Let's begin on the target's surface. Picture two neighboring helices that together offer a patch of leucine, isoleucine and alanine, with a tyrosine at one edge and arginine, lysine and glutamate around the rim. Beside them lie loops carrying an aspartate, a histidine and another glutamate. Our binder, a nanobody, has to cover this greasy center and its charged border.

The target is a DUF982 domain-containing protein from Phyllobacterium. Everything here, structures and outcomes alike, is computed by a prediction model; nothing has been tested at the bench.

Target sequence: MDDYRPFKIISVLRDGKSIGITSAYDAARYILEQWPEDAVGPKLETAKIILLKSLAHECSAAVARVAFVEGAKEAGIYIETSLRPPPTAKHGQRLGKRKPARRA

Starting nanobody: QVQLQESGGGLVQAGGSLRLSCAASGNVSSIIFMGWYRQAPGKEREFVAGIMRTLTAYADSVKGRFTISRDNAKNTVYLQMNSLKPEDTAVYYCAALLRGEPPPYWGQGTQVTVSS

The predicted pose of the binder on its target:
């Protein structure tokens, strides 16, 4: 069982770039670390609850994915899969990861 | 490898207050999430409140009455429960999720009983 609760990639827009999010853990971190502060609303509140529930194995990763997509749509940052470039490993994509040390 | 020790449960009259504590020890620097869940007899365990760094979330049934907080120096999470109702009666469990470790760690549970 995967503690990160992986799901089908979601792309969100940040600073003109597509950022790929592939798990409930990464989605929760994105809300905490990268979410536009003024882009809050009821869909984001639901996503917070469901992501935390999924990380605790109280609901499926698929359910958490849907909740995060709805929050991203509400915030105006969601990118439809068929219309976006492939995700890339950009700076800030995994904020908190030690990237610069000899290739962490 | 985290141990969770819960405390603060007990019997209280409706309208009263309790504060639950969950002290974490062991590999606490890897904790990315802590939360409170509860289970009443014959029911499934349900989410009550959670905290991930500065992000908090609450179940609708407790919003405005319960507050989750964290003392980072003590690696302890609290659940302040105010305006308690008989329907809050349950075993309350602390849970912690560590970076890179499945599944979450659970405490032993502490009983909260709210009498009419």
């Amino acid at each position: 069982m995967d503690d990160y609760r992986p799901f089908k990639i979601i792309s969100v827009l940040r600073d003109g770039k597509s950022i790929g999010i592939t798990s409930a853990y990464d989605a929760a971190r994105y809300i905490l670390e990268q979410w536009p502060e003024d882009a809050v609303g009821p869909k984001l509140e639901t996503a917070k609850i469901i992501l935390l529930k999924s990380l605790a194995h109280e609901c499926s990763a698929a359910v958490a994915r849907v909740a995060f997509v709805e929050g991203a749509k509400e915030a105006g940052i969601y990118i439809e899969t068929s219309l976006r470039p492939p995700p890339t490993a950009k700076h800030g994509q995994r904020l908190g990861k030690r990237k610069p040390a000899r290739r962490a | 490898q985290v141990q969770l020790q819960e405390s603060g449960g007990g019997l209280v009259q409706a309208g009263g207050s309790l504060r639950l504590s969950c002290a974490a020890s062991g590999n606490v620097s890897s904790i990315i999430f802590m939360g409170w869940y509860r289970q009443a007899p014959g029911k499934e365990r349900e989410f009550v409140a959670g905290i991930m760094r500065t992000l908090t979330a609450y179940a609708d049934s407790v919003k405005g009455r319960f507050t989750i907080s964290r003392d980072n120096a003590k690696n302890t999470v609290y659940l302040q429960m105010n305006s308690l109702k008989p329907e809050d009666t349950a075993v309350y469990y602390c849970a912690a999720l560590l970076r890179g470790e499945p599944p979450p760690y659970w405490g032993q549970g502490t009983q909260v009983t709210v009498s009419s």

Numbering runs sequentially along each chain. At the start, the binder's Phe33 in CDR1 and Met52 in CDR2 cover the leucine patch, Arg53 pairs with the target's Glu33, and Leu97 in CDR3 meets Leu55. In each round we make one or more substitutions in the template, our best design so far.

## Round 1: M52F + P102S + P104L

Met52, in CDR2, lies across the target's Ala28, Arg29, Leu32 and Leu52. In CDR3, Pro102 only grazes Met1 and Asp3, and Pro104 has no steady partner.

The triple change ranks better and becomes the template. Phe52 now also reaches Tyr25, Ser102 makes a backbone hydrogen bond to His57, and Leu104 rests against His57. An aromatic ring beside Tyr25 plausibly helps, but the three changes can't be separated.

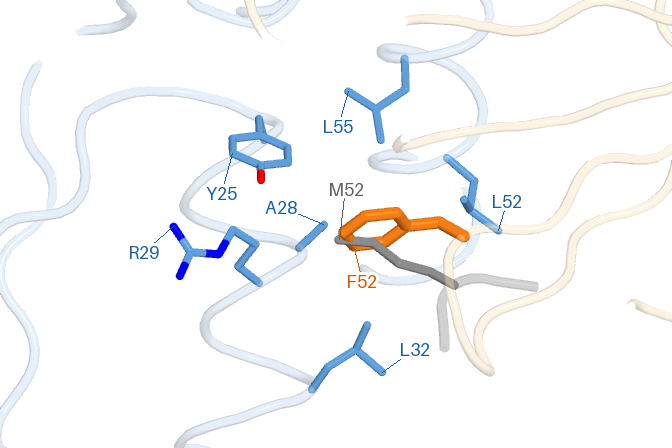
M52F in close-up, with the old side chain gray, the new one orange, and the target's Tyr25, Ala28, Arg29, Leu32, Leu52 and Leu55 in blue. The close-ups each come from a single predicted structure, whose polar contacts are dashed; the description keeps to bonds found in a majority of the models.

## Round 2: M34T + L97R + R99E

Met34, in CDR1, has no steady target contact. In CDR3, Leu97 touches Leu55 and Arg99 lies against the target's Tyr4.

The predicted effect is positive, and all three substitutions are carried forward. Arg97 forms a salt bridge with Asp3, hydrogen-bonds to the backbone of Leu55, and touches Ala56 and His57. Thr34 still has no steady contact, while Glu99 sits uncomfortably near Asp3, like charge to like. Arginine's opposite charge to Asp3 is the likeliest benefit, though no variant isolates it.

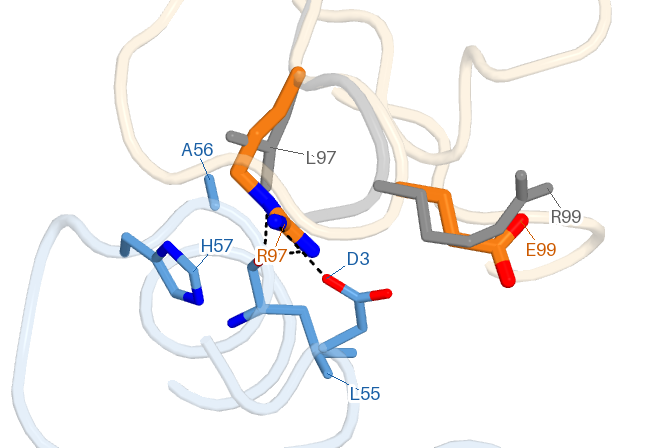
L97R and R99E, with the target's Asp3, Leu55, Ala56 and His57.

## Round 3: R53F + L55S + L98Y

Two of these sit in CDR2: Arg53 hydrogen-bonds to Tyr4 and touches Tyr25, while Leu55 covers Ala28 and Leu52. Leu98, in CDR3, just brushes Asp3.

This one ranks far worse, so the template stays. The model can't place the variant reliably, which leaves no new contacts to read. Serine is a small, polar replacement for leucine on a greasy patch, and phenylalanine gives up arginine's charge. Either could hurt; the round can't say which does.

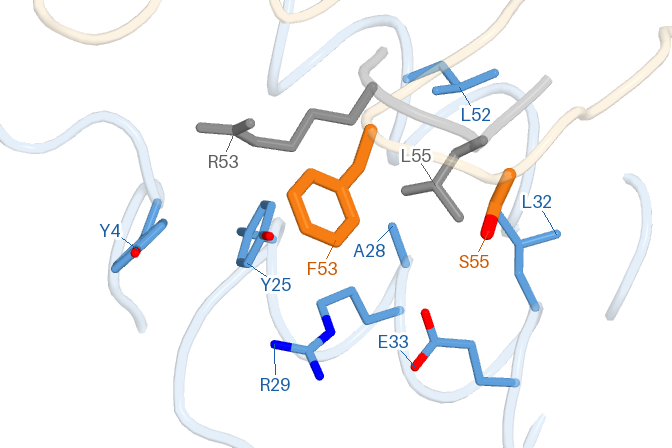
L55S and R53F, with the target's Tyr4, Tyr25, Ala28, Arg29, Leu32, Glu33 and Leu52.

## Round 4: S102P

A single substitution in CDR3. Ser102 hydrogen-bonds to the target's His57 through its side chain.

The ranking hardly moves, and the template is unchanged. Pro102 merely skims His57, the hydrogen bond having gone. Elsewhere Phe52 picks up Ala28 and Arg29, while Arg53 leaves Tyr25 and comes close to Arg29. Proline's side chain can't hydrogen-bond, so that one bond seems to be worth little here.

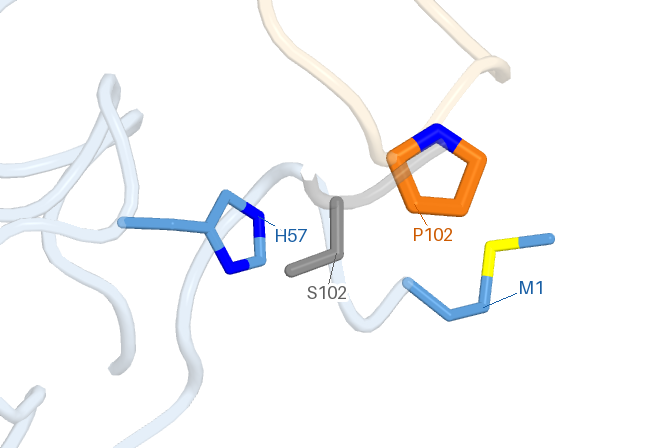
S102P, with the target's Met1 and His57.

## Round 5: F52L + T54V + L104R

In CDR2, Phe52 touches Tyr4, Tyr25 and Leu55, and Thr54 lightly meets Leu32. Leu104, in CDR3, has slight contact with Ala56 and Glu58.

The combination is computed to be strongly unfavorable and is dropped. Again there is no dependable pose, so the contacts can't explain the fall. One candidate is the lost aromatic ring at 52, since leucine is greasy but not aromatic; the other two changes remain possible causes.

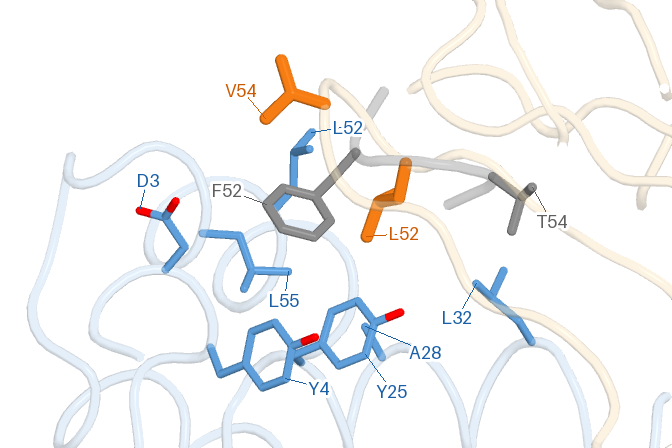
F52L and T54V, with the target's Asp3, Tyr4, Tyr25, Ala28, Leu32, Leu52 and Leu55.

## Round 6: F52M + R97L + S102P

Phe52 has the same partners as before. Arg97 holds its salt bridge to Asp3, its hydrogen bond to the backbone of Leu55, and its contacts with Ala56 and His57. Ser102 hydrogen-bonds to His57.

The modelled interface deteriorates badly, and the template stands. No pose is trustworthy. S102P was neutral alone in this same template, so suspicion shifts to the other two: methionine removes the ring, and leucine removes the charge facing Asp3.

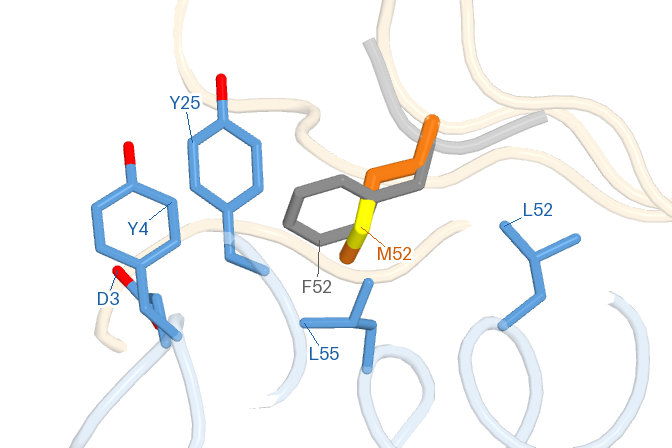
F52M, with the target's Asp3, Tyr4, Tyr25, Leu52 and Leu55.

## Round 7: I51L + F52Y + S102I

Ile51, in CDR2, makes slight contact with Leu52. Its neighbor Phe52 touches Tyr4, Tyr25 and Leu55, and Ser102 bonds to His57.

The set ranks worse, though not disastrously, and isn't kept. Tyr52 still meets Tyr25 and Leu55 and adds Ala28 and Leu52. Ile102 touches Met1 and His57; Leu51 has no steady contact. The binder's Tyr37 loses its hydrogen bond to Glu58. Tyrosine keeps the ring but brings a polar hydroxyl to a mostly greasy site, a possible cost among three changes.

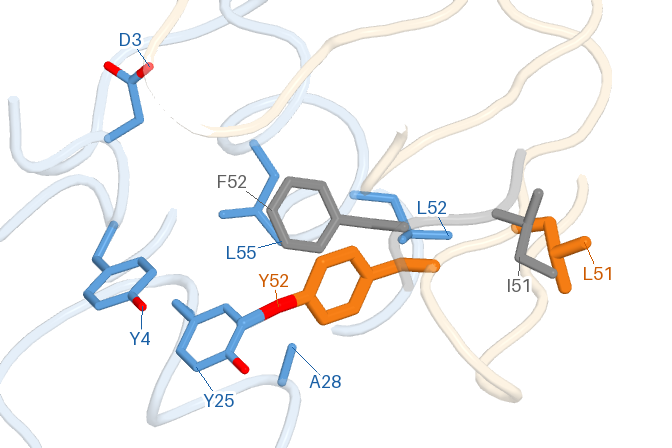
F52Y and I51L, with the target's Asp3, Tyr4, Tyr25, Ala28, Leu52 and Leu55.

## Round 8: F33V

One substitution, in CDR1. Phe33 lies against the target's Leu52 and Ala56.

It ranks far better and becomes the template, and here the credit is clean. Val33 keeps both partners and adds Leu55. Phe52 gains Ala28 and Arg29, though Tyr37 loses its bond to Glu58, and Ala57 loses Leu52. The likely reason is size: a smaller greasy side chain seems to suit this crowded nonpolar spot better.

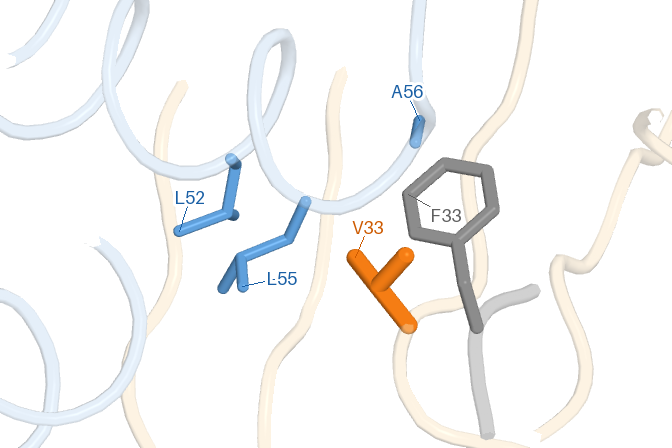
F33V, with the target's Leu52, Leu55 and Ala56.

## Round 9: R53E + A59M + L104I

In the current template, Arg53 hydrogen-bonds to Tyr25, forms a salt bridge with Glu33, and touches Arg29 and Leu32. Ala59, late in CDR2, grazes Ile49, and Leu104 rests on Ala56 and Glu58.

The ranking is essentially level, so nothing is carried forward. Glu53 now forms a salt bridge with Arg29, Met59 grazes Ile49 as before, and Ile104 keeps both of its partners. Ser102 loses its side-chain bond to His57. With both charges on offer nearby, glutamate can apparently swap one salt bridge for another.

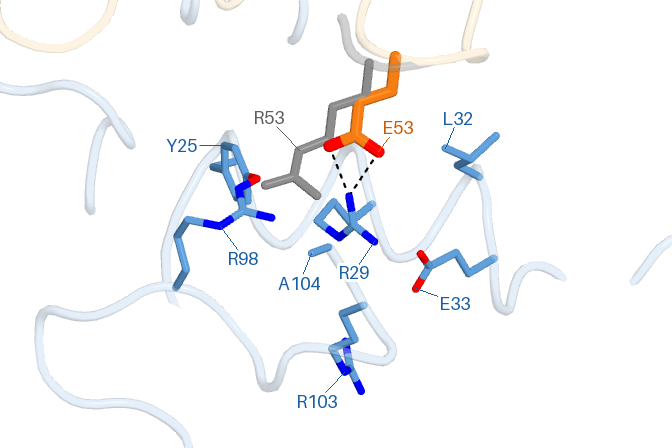
R53E, with the target's Tyr25, Arg29, Leu32, Glu33, Arg98, Arg103 and Ala104.

## Round 10: R53Q + Y58R + L104F

Arg53 and Leu104 have the partners just described. Tyr58, in CDR2, only skims Ile49.

The predicted effect is strongly negative, and the template remains. Gln53 hydrogen-bonds to Arg29 but has no salt bridge. Arg58 still skims Ile49, and Phe104 keeps Ala56 but not Glu58. Elsewhere, the binder's Lys63 loses its salt bridge with Glu45. Glutamine is uncharged, so lost charge pairing is a reasonable suspect, with the other changes still in play.

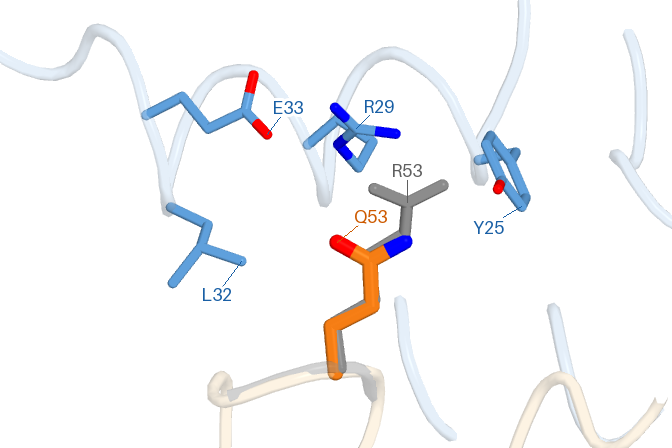
R53Q, with the target's Tyr25, Arg29, Leu32 and Glu33.

## Round 11: I32Y + F52I + Y58V

Ile32, in CDR1, touches Asp3 and Tyr25. Phe52 now spans Tyr25, Ala28, Arg29, Leu52 and Leu55, while Tyr58 grazes Ile49.

This trio ranks far worse and is set aside. The model offers no pose worth interpreting. Isoleucine at 52 is another greasy side chain without a ring, which fits the earlier leucine and methionine results, but the company it keeps prevents a verdict.

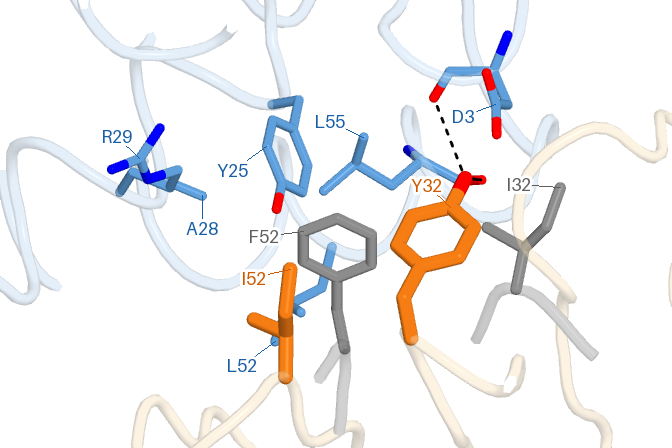
F52I and I32Y, with the target's Asp3, Tyr25, Ala28, Arg29, Leu52 and Leu55.

## Round 12: L98V

Leu98, in CDR3, has only slight contact with Asp3.

The outcome is practically unchanged, and the template stays as it is. Val98 makes the same slight contact. Swapping one greasy side chain for a slightly smaller one, where little touches the target, would be expected to matter little.

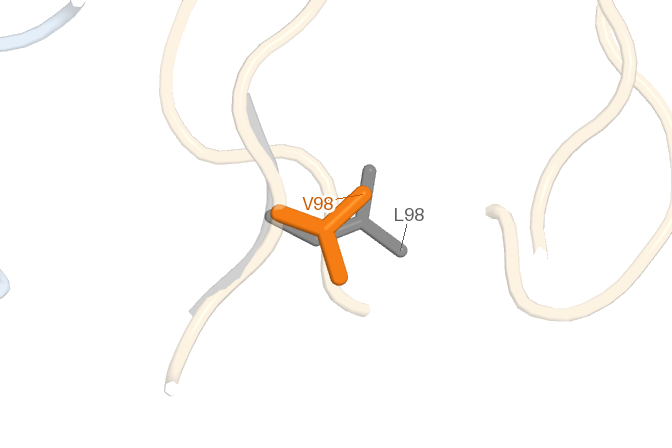
L98V, with no target residue close enough to be drawn.

## Round 13: Y58W + E99D + S102Q

Tyr58 grazes Ile49. Glu99 lies against Asp3 despite their matching charges, and Ser102 bonds to His57 through both backbone and side chain.

The modelled interface is much poorer, and the template holds. Yet Trp58 still grazes Ile49, Asp99 remains near Asp3, and Gln102 keeps the backbone bond. Arg45 even gains a salt bridge with Glu58. The contacts don't account for so large a drop.

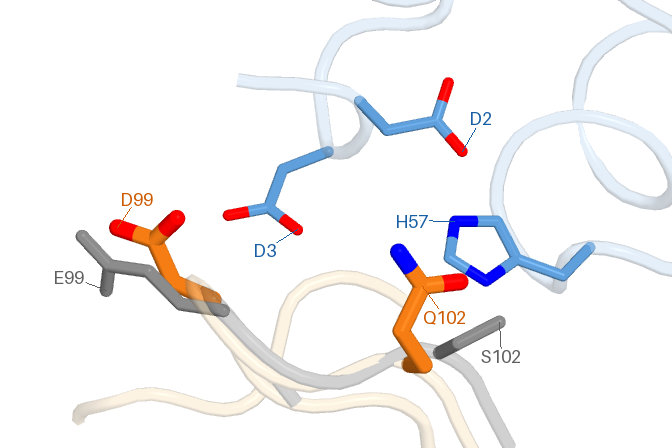
E99D and S102Q, with the target's Asp2, Asp3 and His57.

## Round 14: I51L + E101D + S102Q

Ile51 skims Leu52, Glu101 lightly meets Asp3 and His57, and Ser102 has its two bonds to His57.

The result is about even, so the template is kept. Asp101 hydrogen-bonds to the backbone of Met1, and its own backbone bonds to Asp3. Gln102 loses His57 and only grazes Asp3. New polar contacts may offset lost ones. S102Q is tolerated in this company, which hints that the previous round's trouble lies elsewhere.

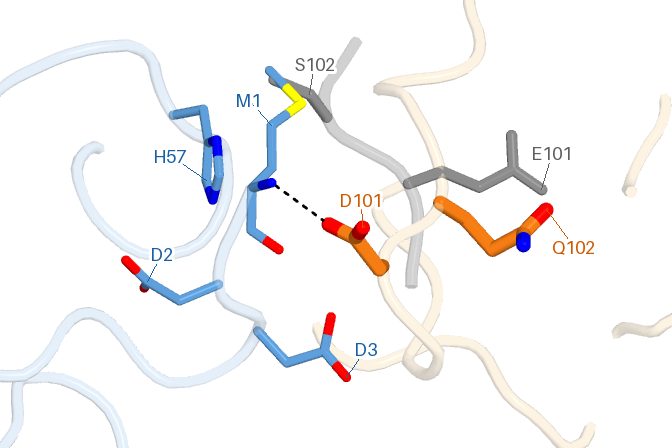
E101D and S102Q, with the target's Met1, Asp2, Asp3 and His57.

## Round 15: V33F + R53G + L104R

Val33 touches Leu52, Leu55 and Ala56. Arg53 has its bonds to Tyr25 and Glu33, and Leu104 rests on Ala56 and Glu58.

The trio is computed to be highly unfavorable and goes no further. There is no reliable pose. V33F reverses a change that helped strongly by itself, and glycine has no side chain to replace arginine's contacts, so at least two plausible losses overlap.

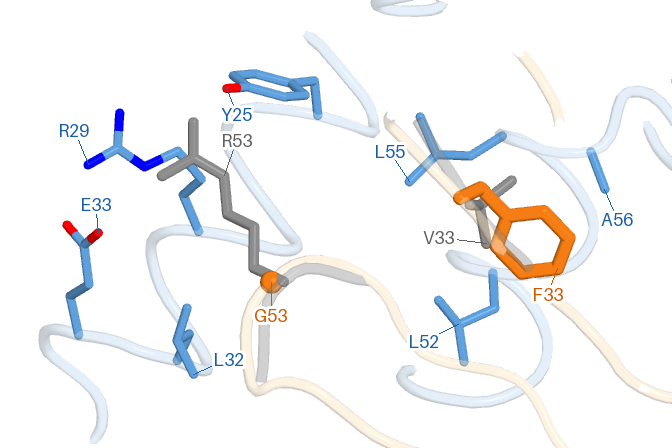
V33F and R53G, with the target's Tyr25, Arg29, Leu32, Glu33, Leu52, Leu55 and Ala56.

## Round 16: G50D + T54G + Y58N

All three are in CDR2, and all touch the target lightly: Gly50 at Leu52, Thr54 at Leu32, Tyr58 at Ile49.

It ranks far worse, and the template survives. The binder shifts on the target, none of the three new residues keeps a steady contact, and Arg53 loses Leu32 and its salt bridge with Glu33. A charged aspartate near greasy Leu52 is a plausible culprit, though not an isolated one.

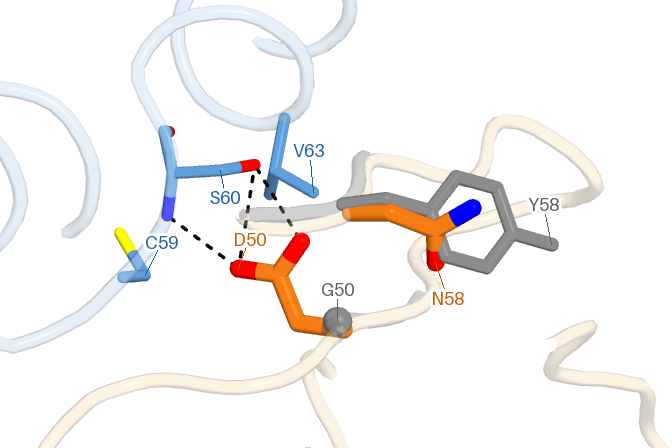
G50D and Y58N, with the target's Cys59, Ser60 and Val63.

## Where we end up

The overall best is the design from round 8, which is predicted to be far better than the start. It carries M34T, L97R, R99E, F33V, M52F, P102S and P104L.

Final nanobody: QVQLQESGGGLVQAGGSLRLSCAASGNVSSIIVTGWYRQAPGKEREFVAGIFRTLTAYADSVKGRFTISRDNAKNTVYLQMNSLKPEDTAVYYCAARLEGESPLYWGQGTQVTVSS

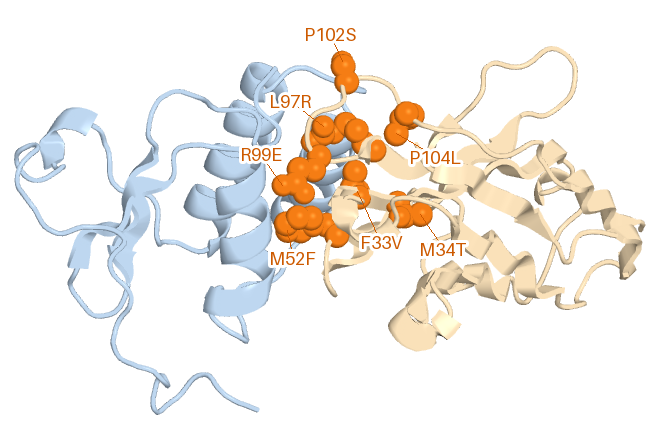
The whole final complex, target pale blue and binder pale orange, with the side chains that differ from the start as orange spheres.

## What this target wants

The predictions favor a greasy center with charged edges. At 33, a compact valine is preferred to phenylalanine against Leu52, Leu55 and Ala56; this is the clearest lesson, because it was tested alone. At 52, phenylalanine is the best residue seen. Leucine, methionine and isoleucine all appear in sets that collapse, and tyrosine in one that slips, always with other changes.

Around the rim, charge seems to matter. Arg97 answers Asp3. At 53, arginine serves well and glutamate is tolerated in one combination, whereas phenylalanine, glutamine and glycine appear only in failures. Keep Leu55 greasy, and keep leucine or isoleucine at 104, where arginine and phenylalanine turn up only in poor sets.

Tyr58 deserves caution: arginine, valine, tryptophan and asparagine there all come with large losses, even though it hardly meets the target, and none was tried alone. Positions 98 and 102 look more forgiving: L98V and S102P are each neutral alone. So the predictions favor protecting the center and the charge pairs first, and exploring at those quieter positions.